# Designing a minibinder for a PadR family protein

The target is Transcription regulator PadR N-terminal domain-containing protein.

Target sequence: MHSQMLKGVLEGCILYIISQEEVYGYELSTKLNKYGFTFVSEGSIYPLLLRMQKEKLIEGTLKASSLGPKRKYYHVTDKGLEQLEEFKKSWGMVSTTVNNLLQGE

Starting binder sequence: SREEAREDVRDLKQGLRFARASLRRLQRQAARRPSPRVQRQIAIERDGIAKLERLLQQARRAA

The predicted pose of the binder on its target:
Amino acid sequence: MHSQMLKGVLEGCILYIISQEEVYGYELSTKLNKYGFTFVSEGSIYPLLLRMQKEKLIEGTLKASSLGPKRKYYHVTDKGLEQLEEFKKSWGMVSTTVNNLLQGE
Amino acid sequence: SREEAREDVRDLKQGLRFARASLRRLQRQAARRPSPRVQRQIAIERDGIAKLERLLQQARRAA
Repeated sequence: MHSQMLKGVLEGCILYIISQEEVYGYELSTKLNKYGFTFVSEGSIYPLLLRMQKEKLIEGTLKASSLGPKRKYYHVTDKGLEQLEEFKKSWGMVSTTVNNLLQGE
Repeated sequence: SREEAREDVRDLKQGLRFARASLRRLQRQAARRPSPRVQRQIAIERDGIAKLERLLQQARRAA
């Protein structure tokens, strides 16, 4: 049940994590799982990252990795930062609305 | 474009490589310590792999 709610905010959360530092896809899936996005896997994250890259929200850079072949790290574009700010505003409004209703205040 | 499609093929192959390695790790974990949580993760990874395979096929046609 809560996984369906988390799917609706996943892209915004990805933008936030990537905005804080360059991340490899494995690191991103691991971080998301620790925060409760347990429906995220290596296979499920890559199609989303590819779409976000095609929408020019993020860009990838191939970097050397001690864990094997070169790996793609992502960073947020200016367009991605704009979308992150819109996400923060939307989440603020949604969370306030729901909390007010549920708390009867 | 064909150049974008070739880049997509490269990216999707990389993603598949890591997703398949992840699936193997999960399957070994399940063999040692069965749990509903690990079985859910296996199912999620298989679904992700299937999607990546479809996207790779599409990208190869466009390249």

Every structure and outcome here comes from computation, not measurement.

## The middle of the binder's helices

What happens with F18M and I44S, when binder Phe18 rests against target Arg71 and binder Ile44 against target Phe39?

The pair is predicted to be neutral, so the starting design remains the template, the best design so far. Met18 lies against target Tyr26, Ser44 only grazes the target, and binder Glu45 loses its hydrogen bond to target Ser41. Gains and losses may cancel.

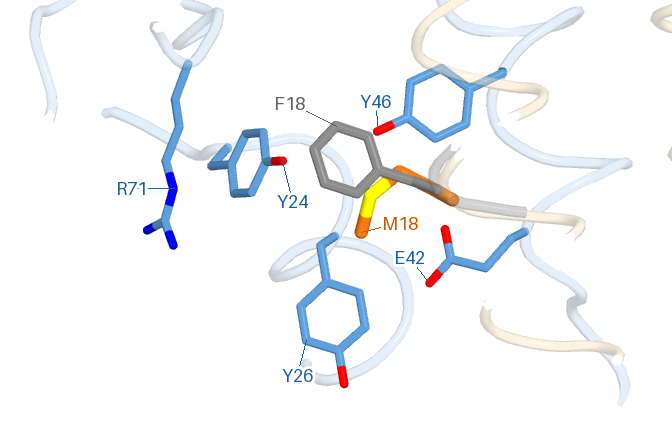
F18M, with the old side chain gray, the new one orange, and target residues including Tyr26 and Arg71 blue. These views use one predicted model apiece and draw its polar contacts as dashes; the description keeps to bonds found in a majority of the models.

Does F18Y, which adds a hydroxyl to the ring beside target Arg71, make a difference?

By the model, binding is about as likely as before, and the template stays. Tyr18 only brushes target Tyr24, Glu42, Tyr46 and Arg71, apparently finding no partner for its hydroxyl.

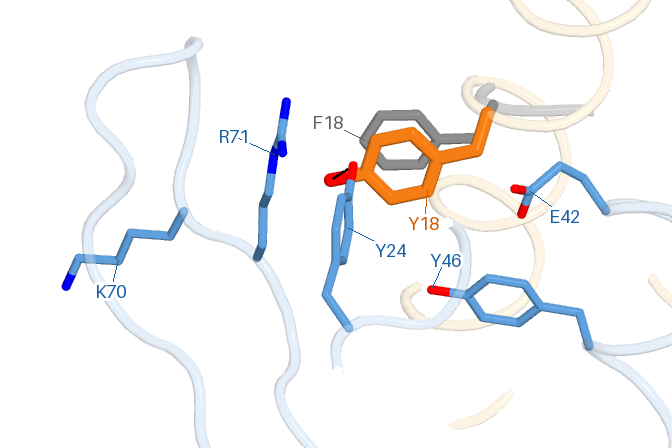
F18Y near target Tyr24, Glu42, Tyr46 and Arg71.

What about D11N with L52M? Binder Asp11 forms a salt bridge with target Lys72 and a hydrogen bond with target Gln53, while binder Leu52 covers target Gly43, Tyr46 and Pro47.

This step is expected to hurt. Met52 keeps leucine's partners, but Asn11 has only a hydrogen bond to Lys72. The lost charge is a plausible cause, though neither substitution is tested alone.

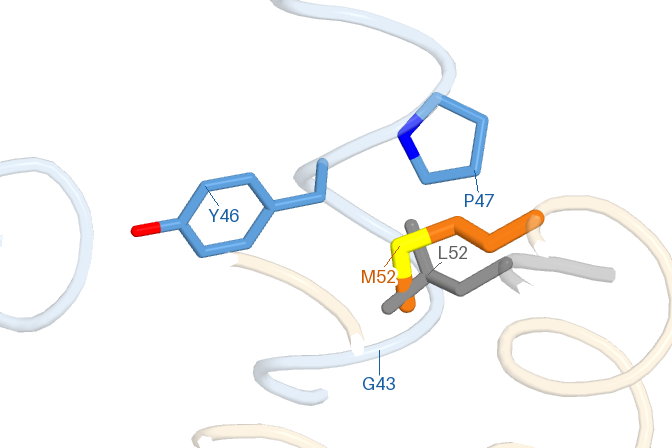
L52M beside target Gly43, Tyr46 and Pro47.

How do L12F and I49L fare, where binder Leu12 leans on target Leu50 and binder Ile49 hardly reaches target Gly43?

They are predicted to be deleterious. The variant cannot be placed reliably on the target, so contacts offer no explanation.

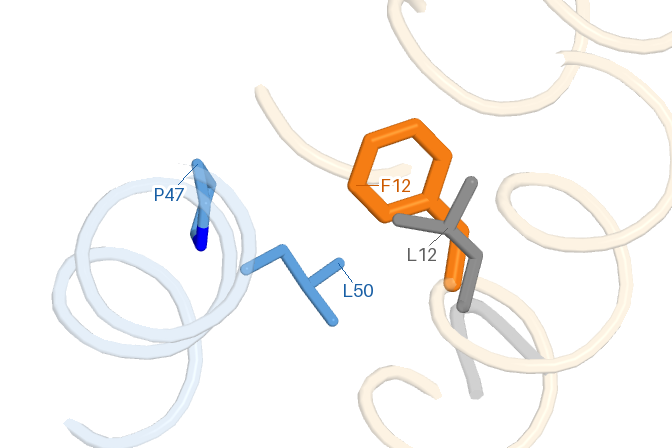
L12F near target Pro47 and Leu50.

## The target's tyrosines and Gly43

What does Q14E do to a binder glutamine that hydrogen-bonds to the backbone of target Lys70?

The substitution is expected to help and enters the template. Glu14 lies against target Tyr24 and hydrogen-bonds to it, although binder Ser22 leaves target Glu42. A carboxylate probably suits this patch of tyrosine hydroxyls and basic side chains.

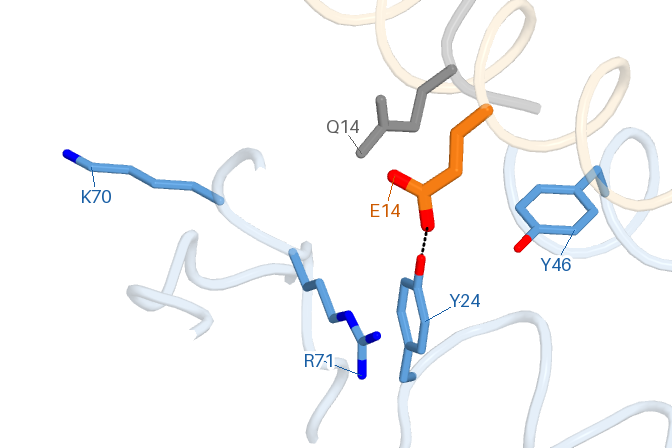
Q14E among target Tyr24, Tyr46, Lys70 and Arg71.

What if F18Y comes with G48A? Binder Phe18 now touches target Tyr24, Tyr26 and Glu42, and binder Gly48 skims target Gly43 and Ser44.

This design is more likely to bind, by the model, and both substitutions carry forward. Tyr18 rests on Tyr26 and hydrogen-bonds to target Arg71, Ala48 settles against Gly43 and Ser44, and binder Arg25 gains a salt bridge to Glu42. The added methyl may fill a small gap, but F18Y was neutral only in an older template, so the credit cannot be divided.

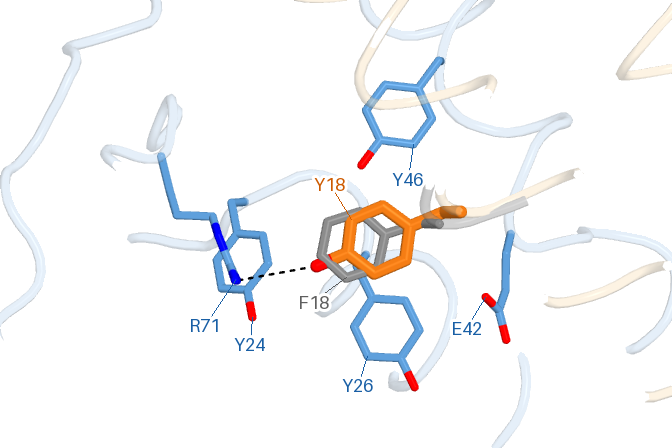
F18Y among target Tyr24, Tyr26, Glu42 and Arg71.

What follows from trimming side chains with L12A and A48G? Binder Leu12 now just grazes target Leu50, while binder Ala48 sits on target Gly43 and Ser44.

The pair is predicted to be strongly deleterious. Ala12 has no lasting contact, Gly48 makes little, and binder Glu14 loses its current hydrogen bond to target Tyr46. Reduced packing and glycine's weak helix preference may both contribute.

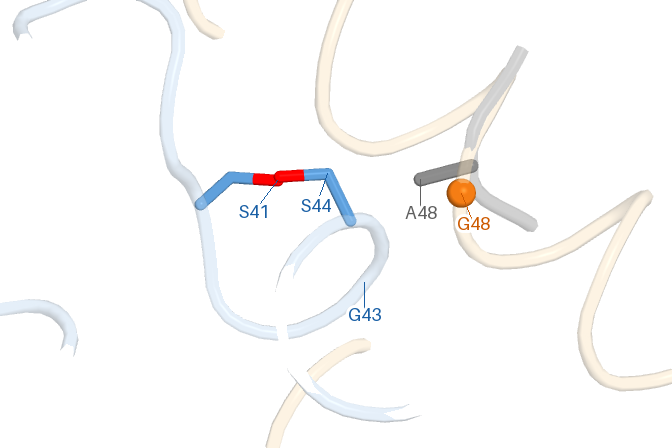
A48G opposite target Ser41, Gly43 and Ser44.

And A48L, which enlarges the binder side chain facing target Gly43 and Ser44?

Leucine is expected to hurt. It touches the same residues, but binder Tyr18 loses its hydrogen bond to target Arg71, and binder Ile44 leaves target Phe39. The extra bulk probably displaces neighbouring contacts.

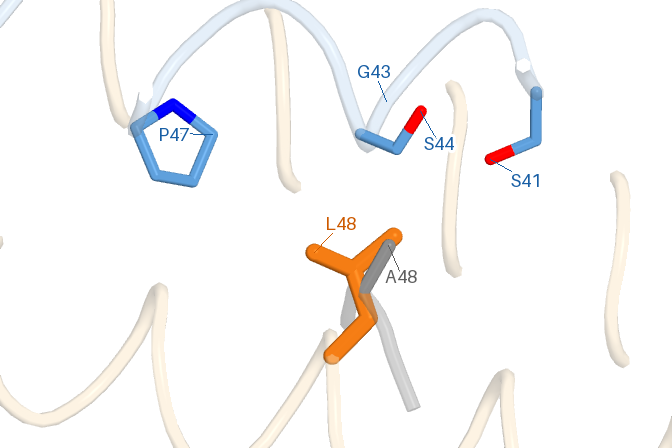
A48L opposite target Gly43, Ser44 and Pro47.

How does the interface respond to E14W and K51W? Binder Glu14 hydrogen-bonds to target Tyr46, and binder Lys51 lies on target Pro47.

By the model, this variant is far less likely to bind. No dependable arrangement emerges, so blaming the added bulk or the lost carboxylate remains a guess.

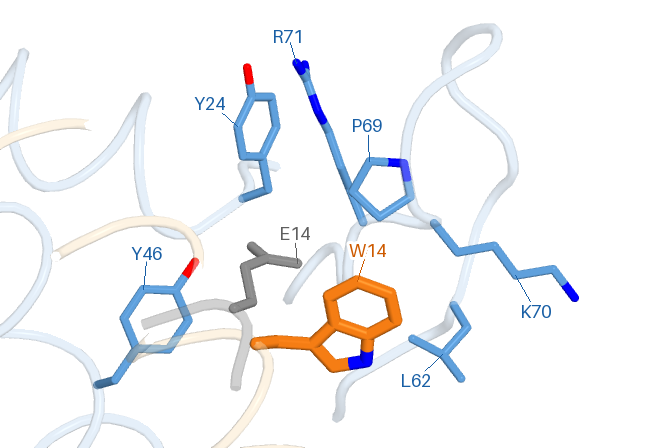
E14W near target Tyr24, Tyr46 and Arg71.

## Around target Arg71 and Glu42

What do Y18D, Q41K and E45K do together? Binder Tyr18 contacts target Tyr26 and Arg71. Binder Gln41 hydrogen-bonds to the target's Thr38 backbone, and binder Glu45 to target Ser41 and the Gly43 backbone.

The combination is predicted to be beneficial and becomes the template. The binder shifts: Asp18 stays on Tyr26 and forms a salt bridge with Arg71, Lys45 forms another with target Glu42, and Lys41 has no steady partner. Better charge matching is the likely reason, although no substitution is isolated.

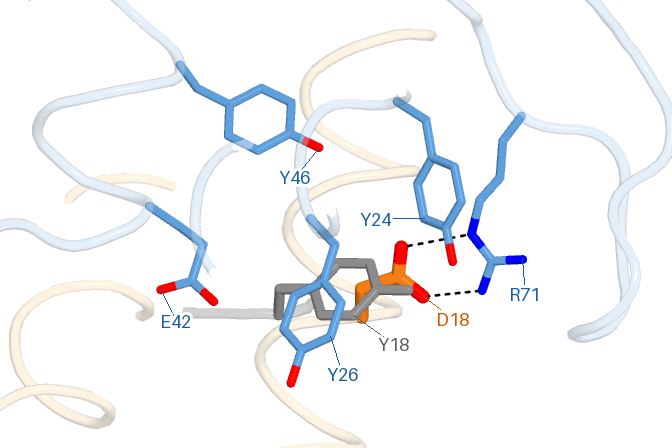
Y18D beside target Tyr26, Glu42 and Arg71.

Where do E14Q and L52A lead? Binder Glu14 now lies along target Arg71 and hydrogen-bonds to the target's Lys72 backbone, while binder Leu52 covers target Glu42, Gly43 and Tyr46.

They are expected to hurt badly, and the modelled placement is unreliable. Removing both a negative charge near basic residues and a hydrophobic contact may weaken the hold of both helices.

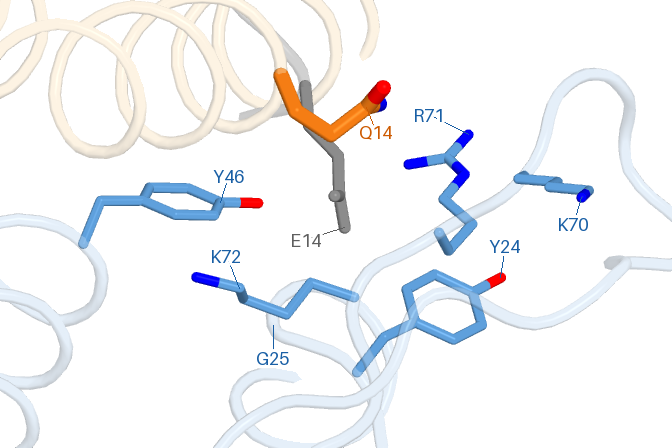
E14Q near target Tyr46, Arg71 and Lys72.

What about lengthening side chains with D18E and A48K? Binder Asp18 pairs with target Arg71, and binder Ala48 now lightly touches target Ser41, Glu42 and Gly43.

Binding becomes much less likely, by the model, with no trustworthy structure to inspect. Lysine may crowd position 48, as leucine seemed to, but Glu18 could also be responsible.

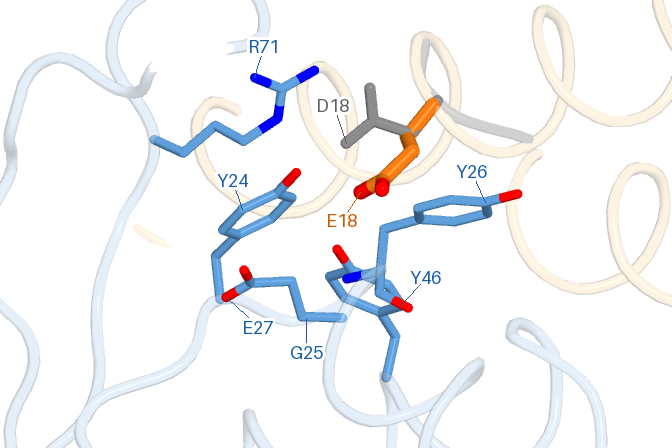
D18E near target Tyr26, Glu27 and Arg71.

How do I44N and A48N fare, given that binder Ile44 skims target Thr38 and Ser41, and binder Ala48 skims target Ser41 through Gly43?

This step is predicted to be deleterious. Asn48 hydrogen-bonds to Ser41 and presses on Gly43, but Asn44 has no stable contact and binder Leu52 leaves target Tyr46. The new bond apparently fails to repay the lost packing.

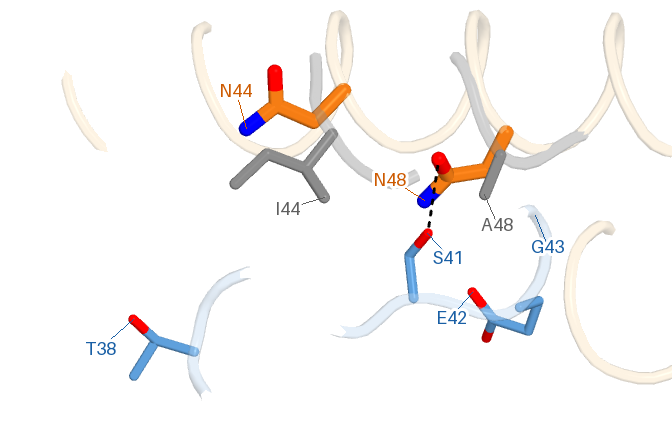
A48N and I44N facing target Thr38, Ser41, Glu42 and Gly43.

## From target Lys72 to Tyr46 and Lys54

What comes of E4D, D11N and K45R? Binder Glu4 grazes target Lys54, binder Asp11 bonds with target Gln53 and Lys72, and binder Lys45 pairs with target Glu42.

Together they are expected to hurt greatly. Asp4 has no steady contact, Arg45 preserves the salt bridge, and Asn11 hydrogen-bonds to Lys72 but gives up the charge pair and Gln53. Suspicion again falls on D11N, without proof.

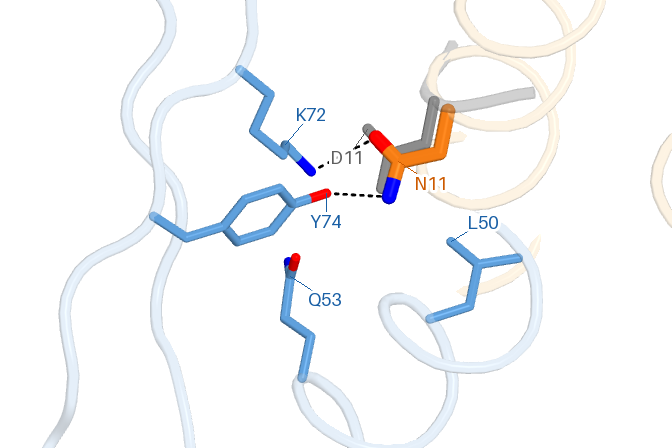
D11N among target Leu50, Gln53 and Lys72.

What happens when E14R changes the binder glutamate beside target Arg71 and Lys72, and L52T the binder leucine over target Glu42, Gly43 and Tyr46?

The result is far less likely to bind, by the model, and its position on the target is uncertain. Charge repulsion and lost hydrophobic surface are both plausible causes.

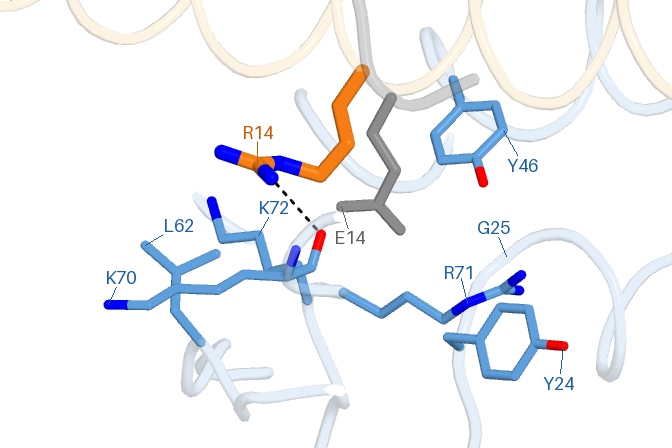
E14R near target Lys70, Arg71 and Lys72.

How does the target take the rings of G15F and L52Y? Binder Gly15 scarcely meets target Tyr46, which binder Leu52 rests on.

The pair is predicted to be highly deleterious. Phe15 reaches target Gly25, Tyr26 and Ile45, and Tyr52 hydrogen-bonds to the target's Glu42 backbone. However, binder Asp8 and Asp11 lose their bonds to target Lys54 and Gln53, suggesting that the bulk moves the first helix.

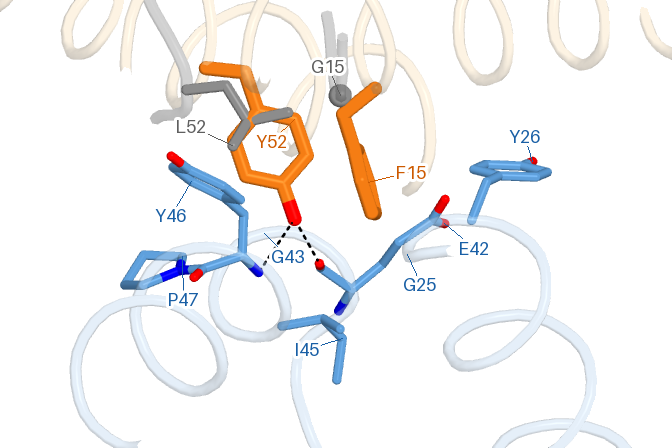
L52Y and G15F around target Tyr26, Glu42, Ile45 and Tyr46.

Does the extra methylene of D8E matter, where binder Asp8 touches target Leu50 and forms a salt bridge with target Lys54?

It is expected to hurt. Glu8 stays on Leu50 but loses the salt bridge, and binder Ser22 leaves target Tyr26. Since the charge is unchanged, side-chain length probably matters here.

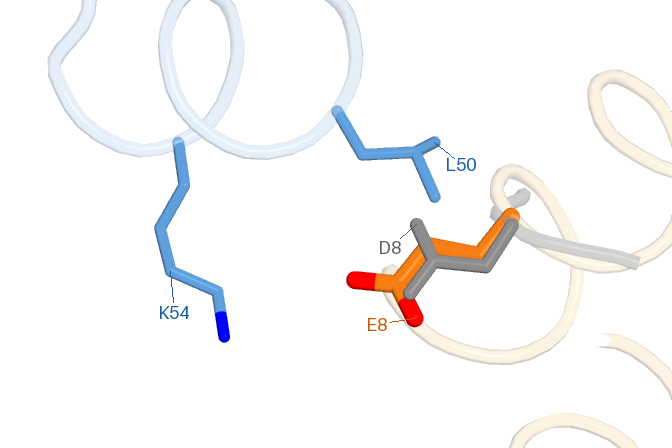
D8E beside target Leu50 and Lys54.

## Near target Tyr26 and Ser41 to Gly43

What is the effect of S22M and L52N, with binder Ser22 against target Tyr26 and binder Leu52 against target Glu42, Gly43 and Tyr46?

By the model, binding is much less likely. Met22 only brushes Tyr26, and binder Arg25 loses its hydrogen bond there. Asn52 bonds to the Gly43 backbone and touches target Pro47 but leaves Tyr46. Looser contact with either tyrosine could explain the result.

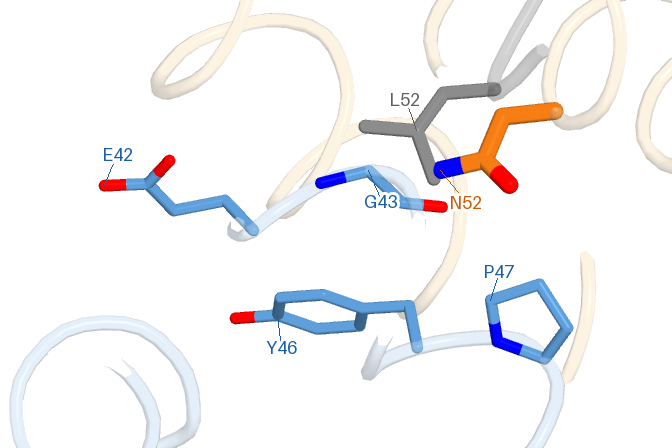
L52N beside target Glu42, Gly43, Tyr46 and Pro47.

What do R25E and I44V change, when binder Arg25 hydrogen-bonds to target Tyr26 and binder Ile44 grazes target Thr38 and Ser41?

They are predicted to be neutral and are not carried forward. Glu25 has no lasting partner and Val44 just reaches Ser41, suggesting that both positions are peripheral.

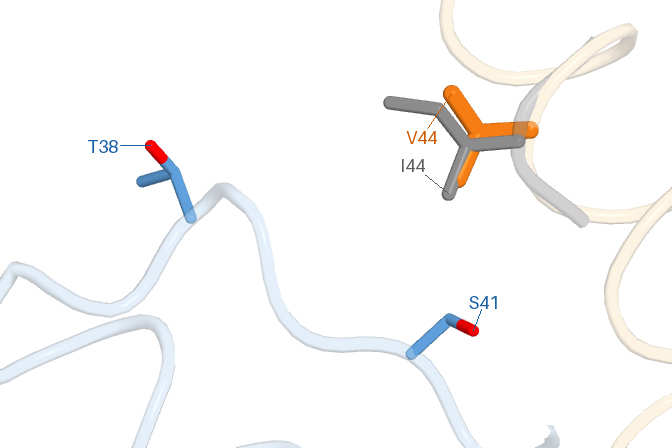
I44V near target Thr38 and Ser41.

## The whole interface

The best design carries Q14E, F18D, Q41K, E45K and G48A. Its interface is predicted with confidence, and by the model it is far more likely to bind than the start.

Final binder sequence: SREEAREDVRDLKEGLRDARASLRRLQRQAARRPSPRVQRKIAIKRDAIAKLERLLQQARRAA

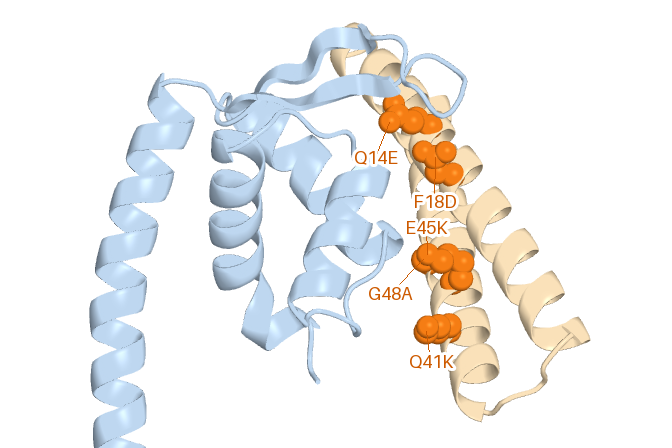
The final complex, with the target pale blue, the binder pale orange and side chains that differ from the start as orange spheres.

On the binder's first helix, the predictions favor acidic side chains facing the target's basic ones: Asp8 at Lys54, Asp11 at Lys72, and Glu14 and Asp18 around Arg71. Single substitutions support Asp8 and Glu14, while the other two are inferred from combinations. Binder Leu12 adds hydrophobic contact with target Leu50.

On the second helix, they favor a positive residue at 45 opposite target Glu42, a small alanine at 48 near target Gly43, and leucines at 52 and 55 over target Tyr46 and Pro47. Every design replacing Leu52 is predicted to be worse, though each carries another substitution. Binder positions 25 and 44 appear more tolerant.

The predictions argue against removing the acids at 11 and 14, lengthening Asp8, or adding bulk at 48 and perhaps 15. A new contact is worth judging alongside the ones it displaces.